# Fitting an antibody Fv to a SnoaL-like domain

A surface that mixes greasy side chains with charges of both signs poses a chemical problem: a binder must cover the nonpolar parts without stranding the polar groups between them. Here that surface belongs to a SnoaL-like domain-containing protein from Sphingomonadaceae. All structures and binding effects are computational predictions, with no experimental measurements behind them.

Target: MDLEKRALAADLLHEFCWRADSGAGTGIAELFTDDATVATPHFRLAGREQIDAWFSERAKPGERTVRHLLSNLRFDEREDGTMEVTAYSMVTILLPTGEAARVAVGTSTDELVFEGGRALFARRQLDIAFEGRLPVDGGAA

Starting Fv: VH: QVQLQQSGAELMKPGASVKISCKSTGYDSKQFFFEWIKQRPGHGLEWIGEILLLIKQTNYNEKFKGKATFTADTSSNTAYMQLSSLTFEDSAVYYCARTFYDEYGFLMDYWGQGTSVTVSS VL: DIVMTQSPSSLSASLGGRVTITCKASQDVDIFLGWYQHRPGKGPRLLIHYTSSLEPGIPSRFSGGGSGRDYSFNISNLEPEDIATYYCLQYNSGKTFGGGTKLEIK

Numbering is sequential along each chain rather than following an antibody scheme. Binder residues are marked VH or VL, and unmarked residues are the target's.

At the start, VH CDR-H1 and CDR-H2 gather around the helix bearing Trp54, CDR-H3 reaches the strand residues Val91 and Ala104, and VL covers His42 and Ile128. Each mutant is built on the best design so far and compared with it.

## VL p.Tyr50Arg + VL p.Ser53Gln

In CDR-L2, VL Tyr50 hydrogen-bonds to His42 and lies against Ile128 and Glu131, while VL Ser53 grazes Glu131. The modelled interaction gets weaker.

The arginine keeps the packing and forms a salt bridge with Glu131, but loses the His42 bond. The glutamine only brushes Glu131 and Gly132. The new ion pair may be poor compensation for that bond, though either substitution could contribute.

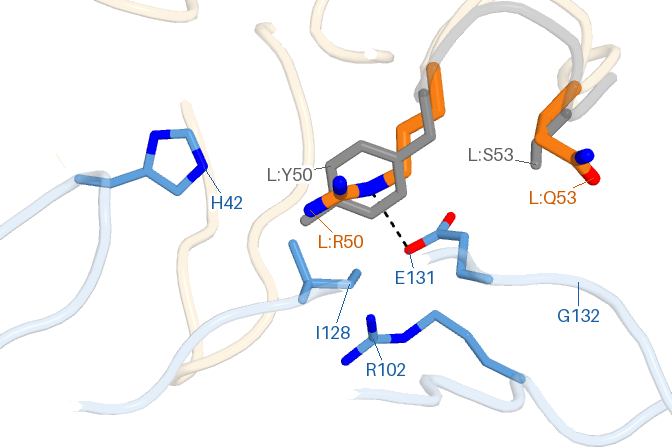
VL p.Tyr50Arg + VL p.Ser53Gln near His42, Ile128 and Glu131, with old side chains gray, new ones orange and target residues blue. Dashes in these pictures mark polar contacts in a single prediction; some don't hold up in repeat predictions, and the text doesn't count them.

## VH p.Gln31Arg

VH Gln31, in CDR-H1, rests against Trp54 and Glu57 and hydrogen-bonds to the Trp54 backbone. This mutant is a better predicted binder and becomes the best design so far.

Arginine gives up the hydrogen bond but extends the packing to Arg58. Its long side chain, near the acidic Glu57, probably gains more than it loses by approaching another positive charge.

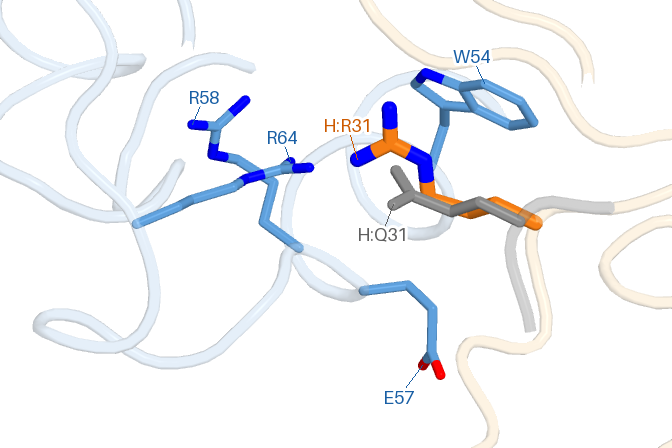
VH p.Gln31Arg with Trp54, Glu57 and Arg58.

## VL p.Ser53Thr

In the current model, VL Ser53 hydrogen-bonds to Glu131. Predicted binding is essentially unchanged, so serine stays.

Threonine only skims Glu131, and VH Leu54 loses contact with Ala53. The serine's bond seems to be worth little.

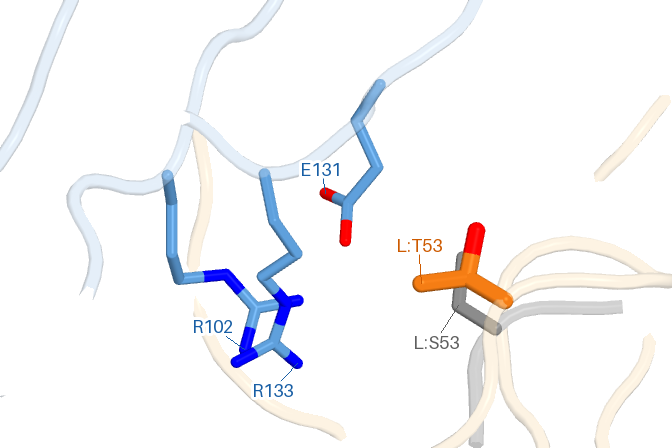
VL p.Ser53Thr with Arg102, Glu131 and Arg133.

## VH p.Phe33His + VH p.Leu54Ser

VH Phe33 of CDR-H1 meets Phe43, and VH Leu54 of CDR-H2 covers Ala53, Trp54 and Glu57. The modelled interface deteriorates, and the pair is dropped.

Histidine merely grazes His42, serine hardly reaches the helix, and VH Lys30 loses its backbone bond to Glu57. Both replacements are smaller and more polar, so lost nonpolar contact is the likely cost.

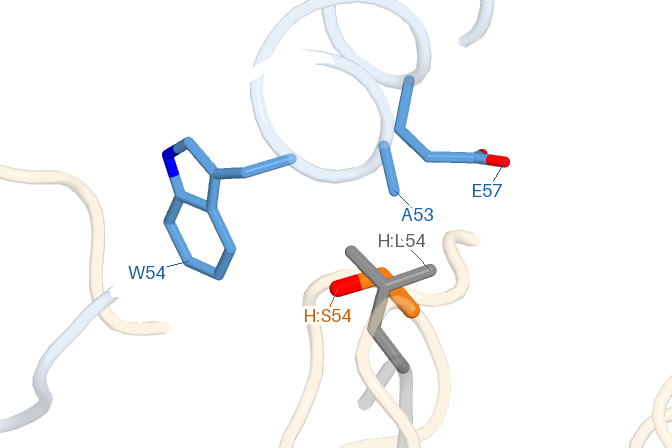
VH p.Leu54Ser with Ala53, Trp54 and Glu57.

## VH p.Tyr27Ile + VH p.Leu54Lys

VH Tyr27, in CDR-H1, only brushes Glu63, whereas VH Leu54 sits against the Trp54 helix. The combination is computed to be strongly unfavorable and is discarded.

Isoleucine makes no lasting contact. Lysine hydrogen-bonds to the backbone of Ala53 and Ser56, but the leucine's packing is gone, and VH Lys30 and VH Arg31 both let go of Glu57. Polar bonds appear to be a poor exchange for that packing, although losing the tyrosine may also unsettle CDR-H1.

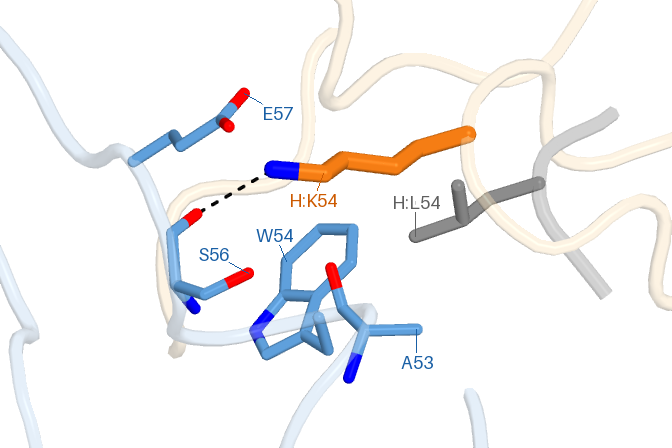
VH p.Leu54Lys with Ala53, Trp54, Ser56 and Glu57.

## VH p.Ser29Asn + VL p.Ser53Thr

VH Ser29 of CDR-H1 is in slight contact with Glu57, and VL Ser53 bonds to Glu131. The modelled interaction gets stronger, and both substitutions are carried forward.

Asparagine settles against Glu57 and hydrogen-bonds to its backbone and to Glu63. Threonine again just skims Glu131. Since it was neutral alone, the gain probably comes from the amide, which reaches farther than serine's hydroxyl.

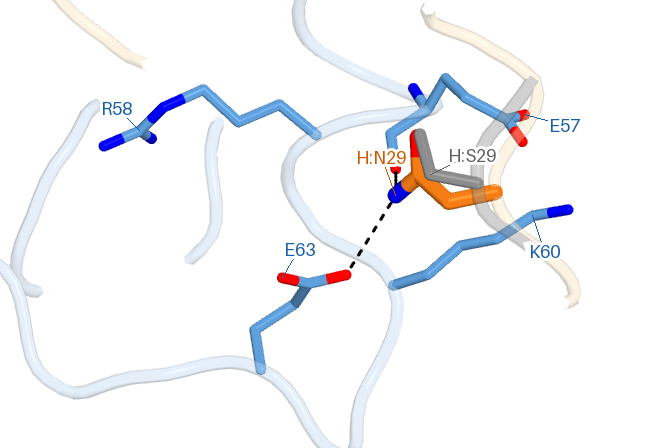
VH p.Ser29Asn with Glu57, Lys60 and Glu63.

## VH p.Phe33Leu

VH Phe33 lies against the ring of Phe43. Replacing it is predicted to impair binding, so phenylalanine stays.

Leucine finds no stable partner. Like histidine before it, it fails to engage Phe43, which suggests that the size and shape of the phenyl ring matter along with its hydrophobicity.

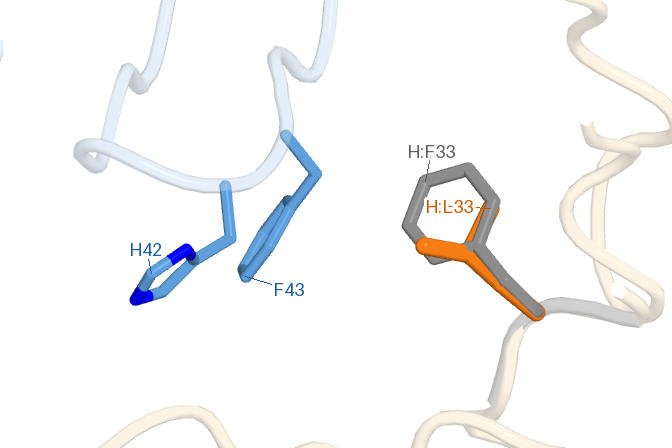
VH p.Phe33Leu with His42 and Phe43.

## VH p.Tyr101Glu + VH p.Leu107Pro

Within CDR-H3, VH Tyr101 leans on His42 and Phe43, while VH Leu107 has no persistent target contact. The result is a poorer predicted binder and is set aside.

Glutamate leaves the aromatic pair and only grazes Arg64, and proline stays clear of the target. Among other rearrangements, VL His49 switches its hydrogen bond from Glu131 to Arg133. Lost ring packing is a plausible cause, but proline could also strain the loop.

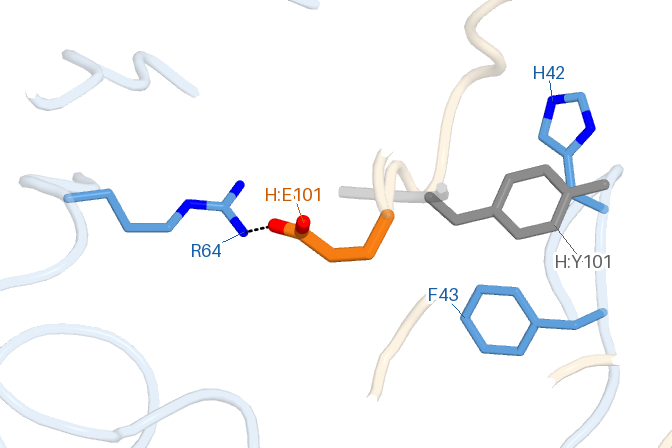
VH p.Tyr101Glu with His42, Phe43 and Arg64.

## VH p.Glu103Asp + VL p.Ile31Leu + VL p.Tyr91Asn

VH Glu103, in CDR-H3, pairs with Arg58 and contacts Val66, Val91 and Ile93. VL Ile31 of CDR-L1 brushes Ile128 and Ala129, and VL Tyr91 of CDR-L3 rests on His42. Together the substitutions are computed to be unfavorable, and none is kept.

The shorter aspartate retains the salt bridge and Ile93 but loses both valines. Neither new VL residue holds the target, and the Fv changes position, parting VH Phe33 from Phe43. Reduced packing probably matters, though the blame cannot be divided.

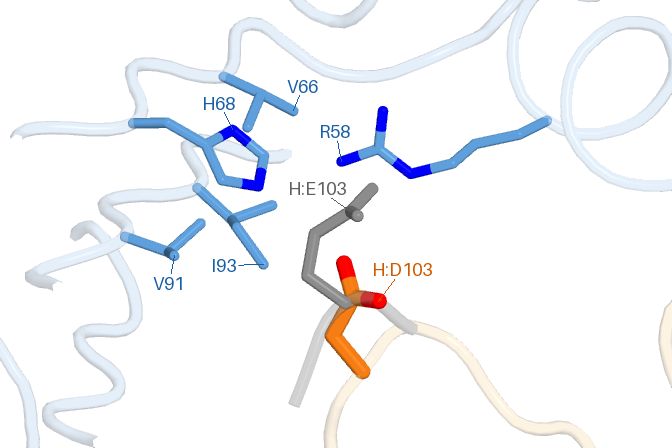
VH p.Glu103Asp with Arg58, Val66, Val91 and Ile93.

## VH p.Arg31Ile + VH p.Leu54Lys + VH p.Gln57Asn

VH Arg31 and VH Leu54 both contact Trp54 and Glu57, and VH Gln57, in CDR-H2, hydrogen-bonds to the Arg44 backbone. The modelled interface deteriorates sharply, and the mutant is rejected.

No reliable binding arrangement emerges, so there are no new contacts to interpret. Both mutants with lysine at VH 54 fare very poorly, which casts suspicion on it without isolating it.

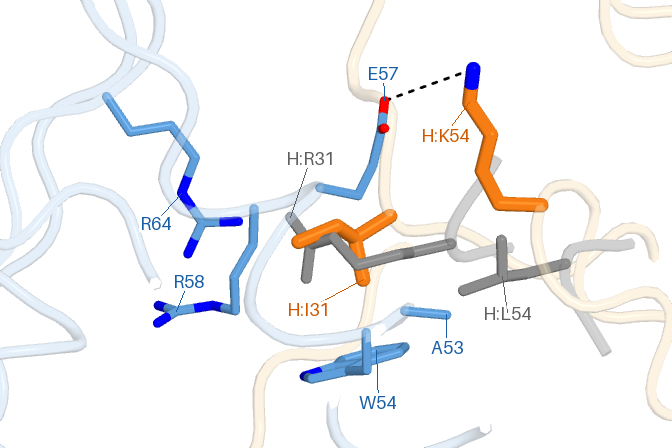
VH p.Arg31Ile + VH p.Leu54Lys with Ala53, Trp54, Glu57 and Arg58.

## VH p.Asp28Asn + VH p.Arg31Phe + VH p.Asp109Asn

VH Asp28 of CDR-H1 forms a salt bridge with Lys60, VH Arg31 spans Trp54, Glu57 and Arg58, and VH Asp109 of CDR-H3 has no regular partner. This set is predicted to impair binding and goes no further.

Neutral VH Asn28 loses the salt bridge, and VH Asn109 remains unengaged. Phenylalanine contacts Phe43, Leu45, Trp54 and Glu57, but VH Leu52 and VH Leu54 come away from Trp54. The ring may displace useful neighbors, and the missing ion pair may add to the cost.

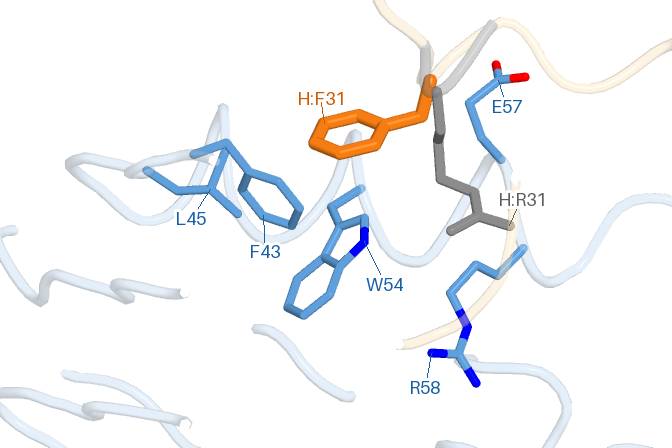
VH p.Arg31Phe with Phe43, Leu45, Trp54 and Glu57.

## VH p.Phe100Glu + VH p.Asp109Glu + VL p.Ser93Asp

None of these residues, VH Phe100 and VH Asp109 in CDR-H3 or VL Ser93 in CDR-L3, consistently touches the target. The modelled interface improves, making this the best design so far.

The new residues make no lasting contact either. Elsewhere, VH Arg31 gains a bond to the Trp54 backbone, and VH Glu103 bonds to Trp54 and meets Phe55. VH Asn29 releases Glu57, and VH Asp102 loses its salt bridge with Arg64. Altered loop shape or added negative charge near an arginine-rich site might help, but the contacts do not settle the cause.

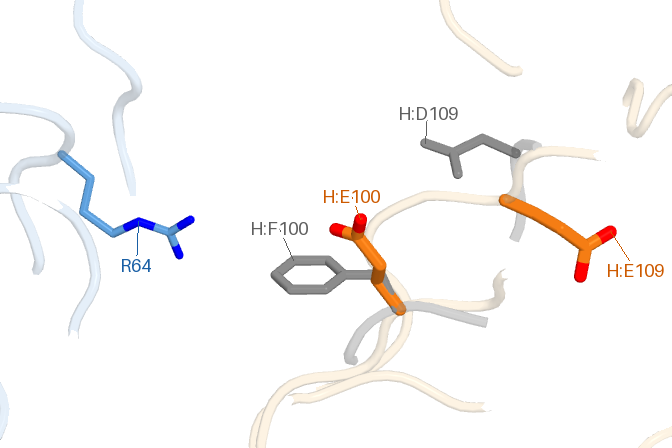
VH p.Phe100Glu + VH p.Asp109Glu with Arg64.

## VL p.Tyr50Phe

VL Tyr50 still bonds to His42 and lies across Ile128 and Glu131. Without its hydroxyl, the modelled interaction gets weaker, so tyrosine is retained.

Phenylalanine preserves the packing but cannot make the hydrogen bond, and VH Tyr101 slips off Phe43. Arginine lost the same bond, which supports a role for the hydroxyl in anchoring His42.

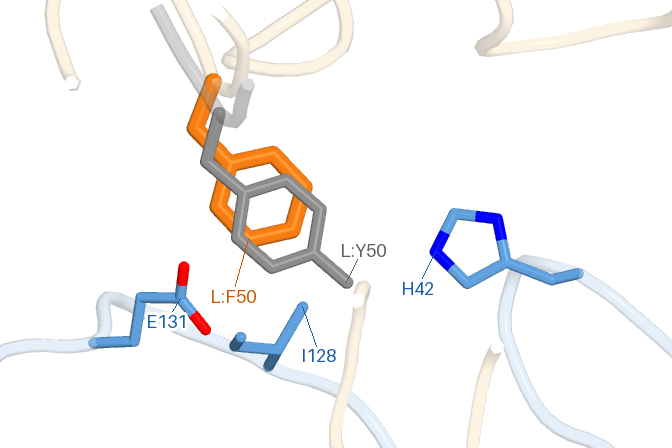
VL p.Tyr50Phe with His42, Ile128 and Glu131.

## VL p.Thr53Asn

VL Thr53 now hydrogen-bonds to Glu131. The substitution is computed to be roughly neutral, and threonine remains.

Asparagine bonds to the same glutamate, so small, uncharged polar residues seem interchangeable here.

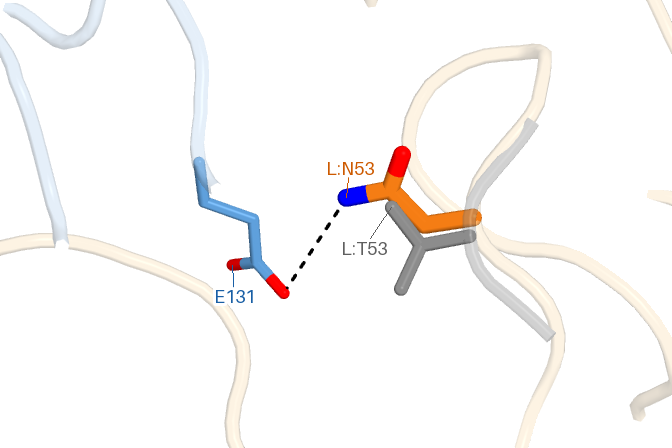
VL p.Thr53Asn with Glu131.

## VL p.Ile31Trp + VL p.Thr53Lys

VL Ile31 now sits against Ile128, and VL Thr53 bonds to Glu131. This mutant is a poorer predicted binder and is not adopted.

Tryptophan makes no sustained contact, and lysine grazes Arg133 instead of pairing with Glu131. The bond from VL Tyr50 to His42 disappears, as do the VH Arg31 bond to Trp54 and the VH Tyr101 contact with Phe43. Either larger side chain might disturb the fit.

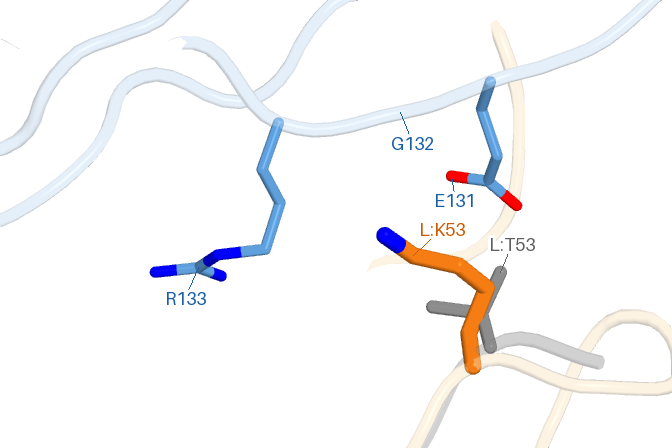
VL p.Thr53Lys with Glu131, Gly132 and Arg133.

## The final design

The best design overall carries VH p.Ser29Asn + VH p.Gln31Arg + VH p.Phe100Glu + VH p.Asp109Glu + VL p.Ser53Thr + VL p.Ser93Asp. It is a far better predicted binder than the starting Fv, and its interface is modelled with confidence.

Final Fv: VH: QVQLQQSGAELMKPGASVKISCKSTGYDNKRFFFEWIKQRPGHGLEWIGEILLLIKQTNYNEKFKGKATFTADTSSNTAYMQLSSLTFEDSAVYYCARTEYDEYGFLMEYWGQGTSVTVSS VL: DIVMTQSPSSLSASLGGRVTITCKASQDVDIFLGWYQHRPGKGPRLLIHYTSTLEPGIPSRFSGGGSGRDYSFNISNLEPEDIATYYCLQYNDGKTFGGGTKLEIK

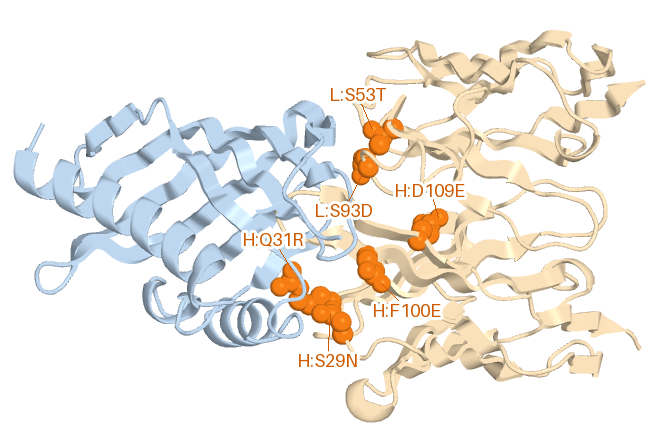
The whole final complex, with the target pale blue, the binder pale orange and side chains that differ from the start as orange spheres.

## What this target wants

Around the Trp54 helix, the predictions favor a long arginine at VH 31 and nonpolar cover from VH Leu52 and VH Leu54. Asparagine at VH 29 appears helpful, although its Glu57 contacts do not persist. His42 and Phe43 are best served by rings: VH Phe33, VH Tyr101, VL Tyr91 and VL Tyr50 with its hydroxyl. The single substitutions at VH 33 and VL 50 give the firmest evidence for this.

In the final model, VH Asp102 pairs with Arg102, VH Glu103 reaches Trp54 and Phe55, VH Tyr104 engages His68 and Val91, and VL Ile31 and VL Phe32 cover Ile128. Acidic residues at VH 100, VH 109 and VL 93 are favored as a set, while VL 53 accepts serine, threonine or asparagine.

The predictions argue against shrinking the aromatic contacts and, from combined substitutions only, against serine or lysine at VH 54 and bulky rings at VH 31 or VL 31. They favor new polar contacts that leave the existing packing and the His42 hydrogen bond intact.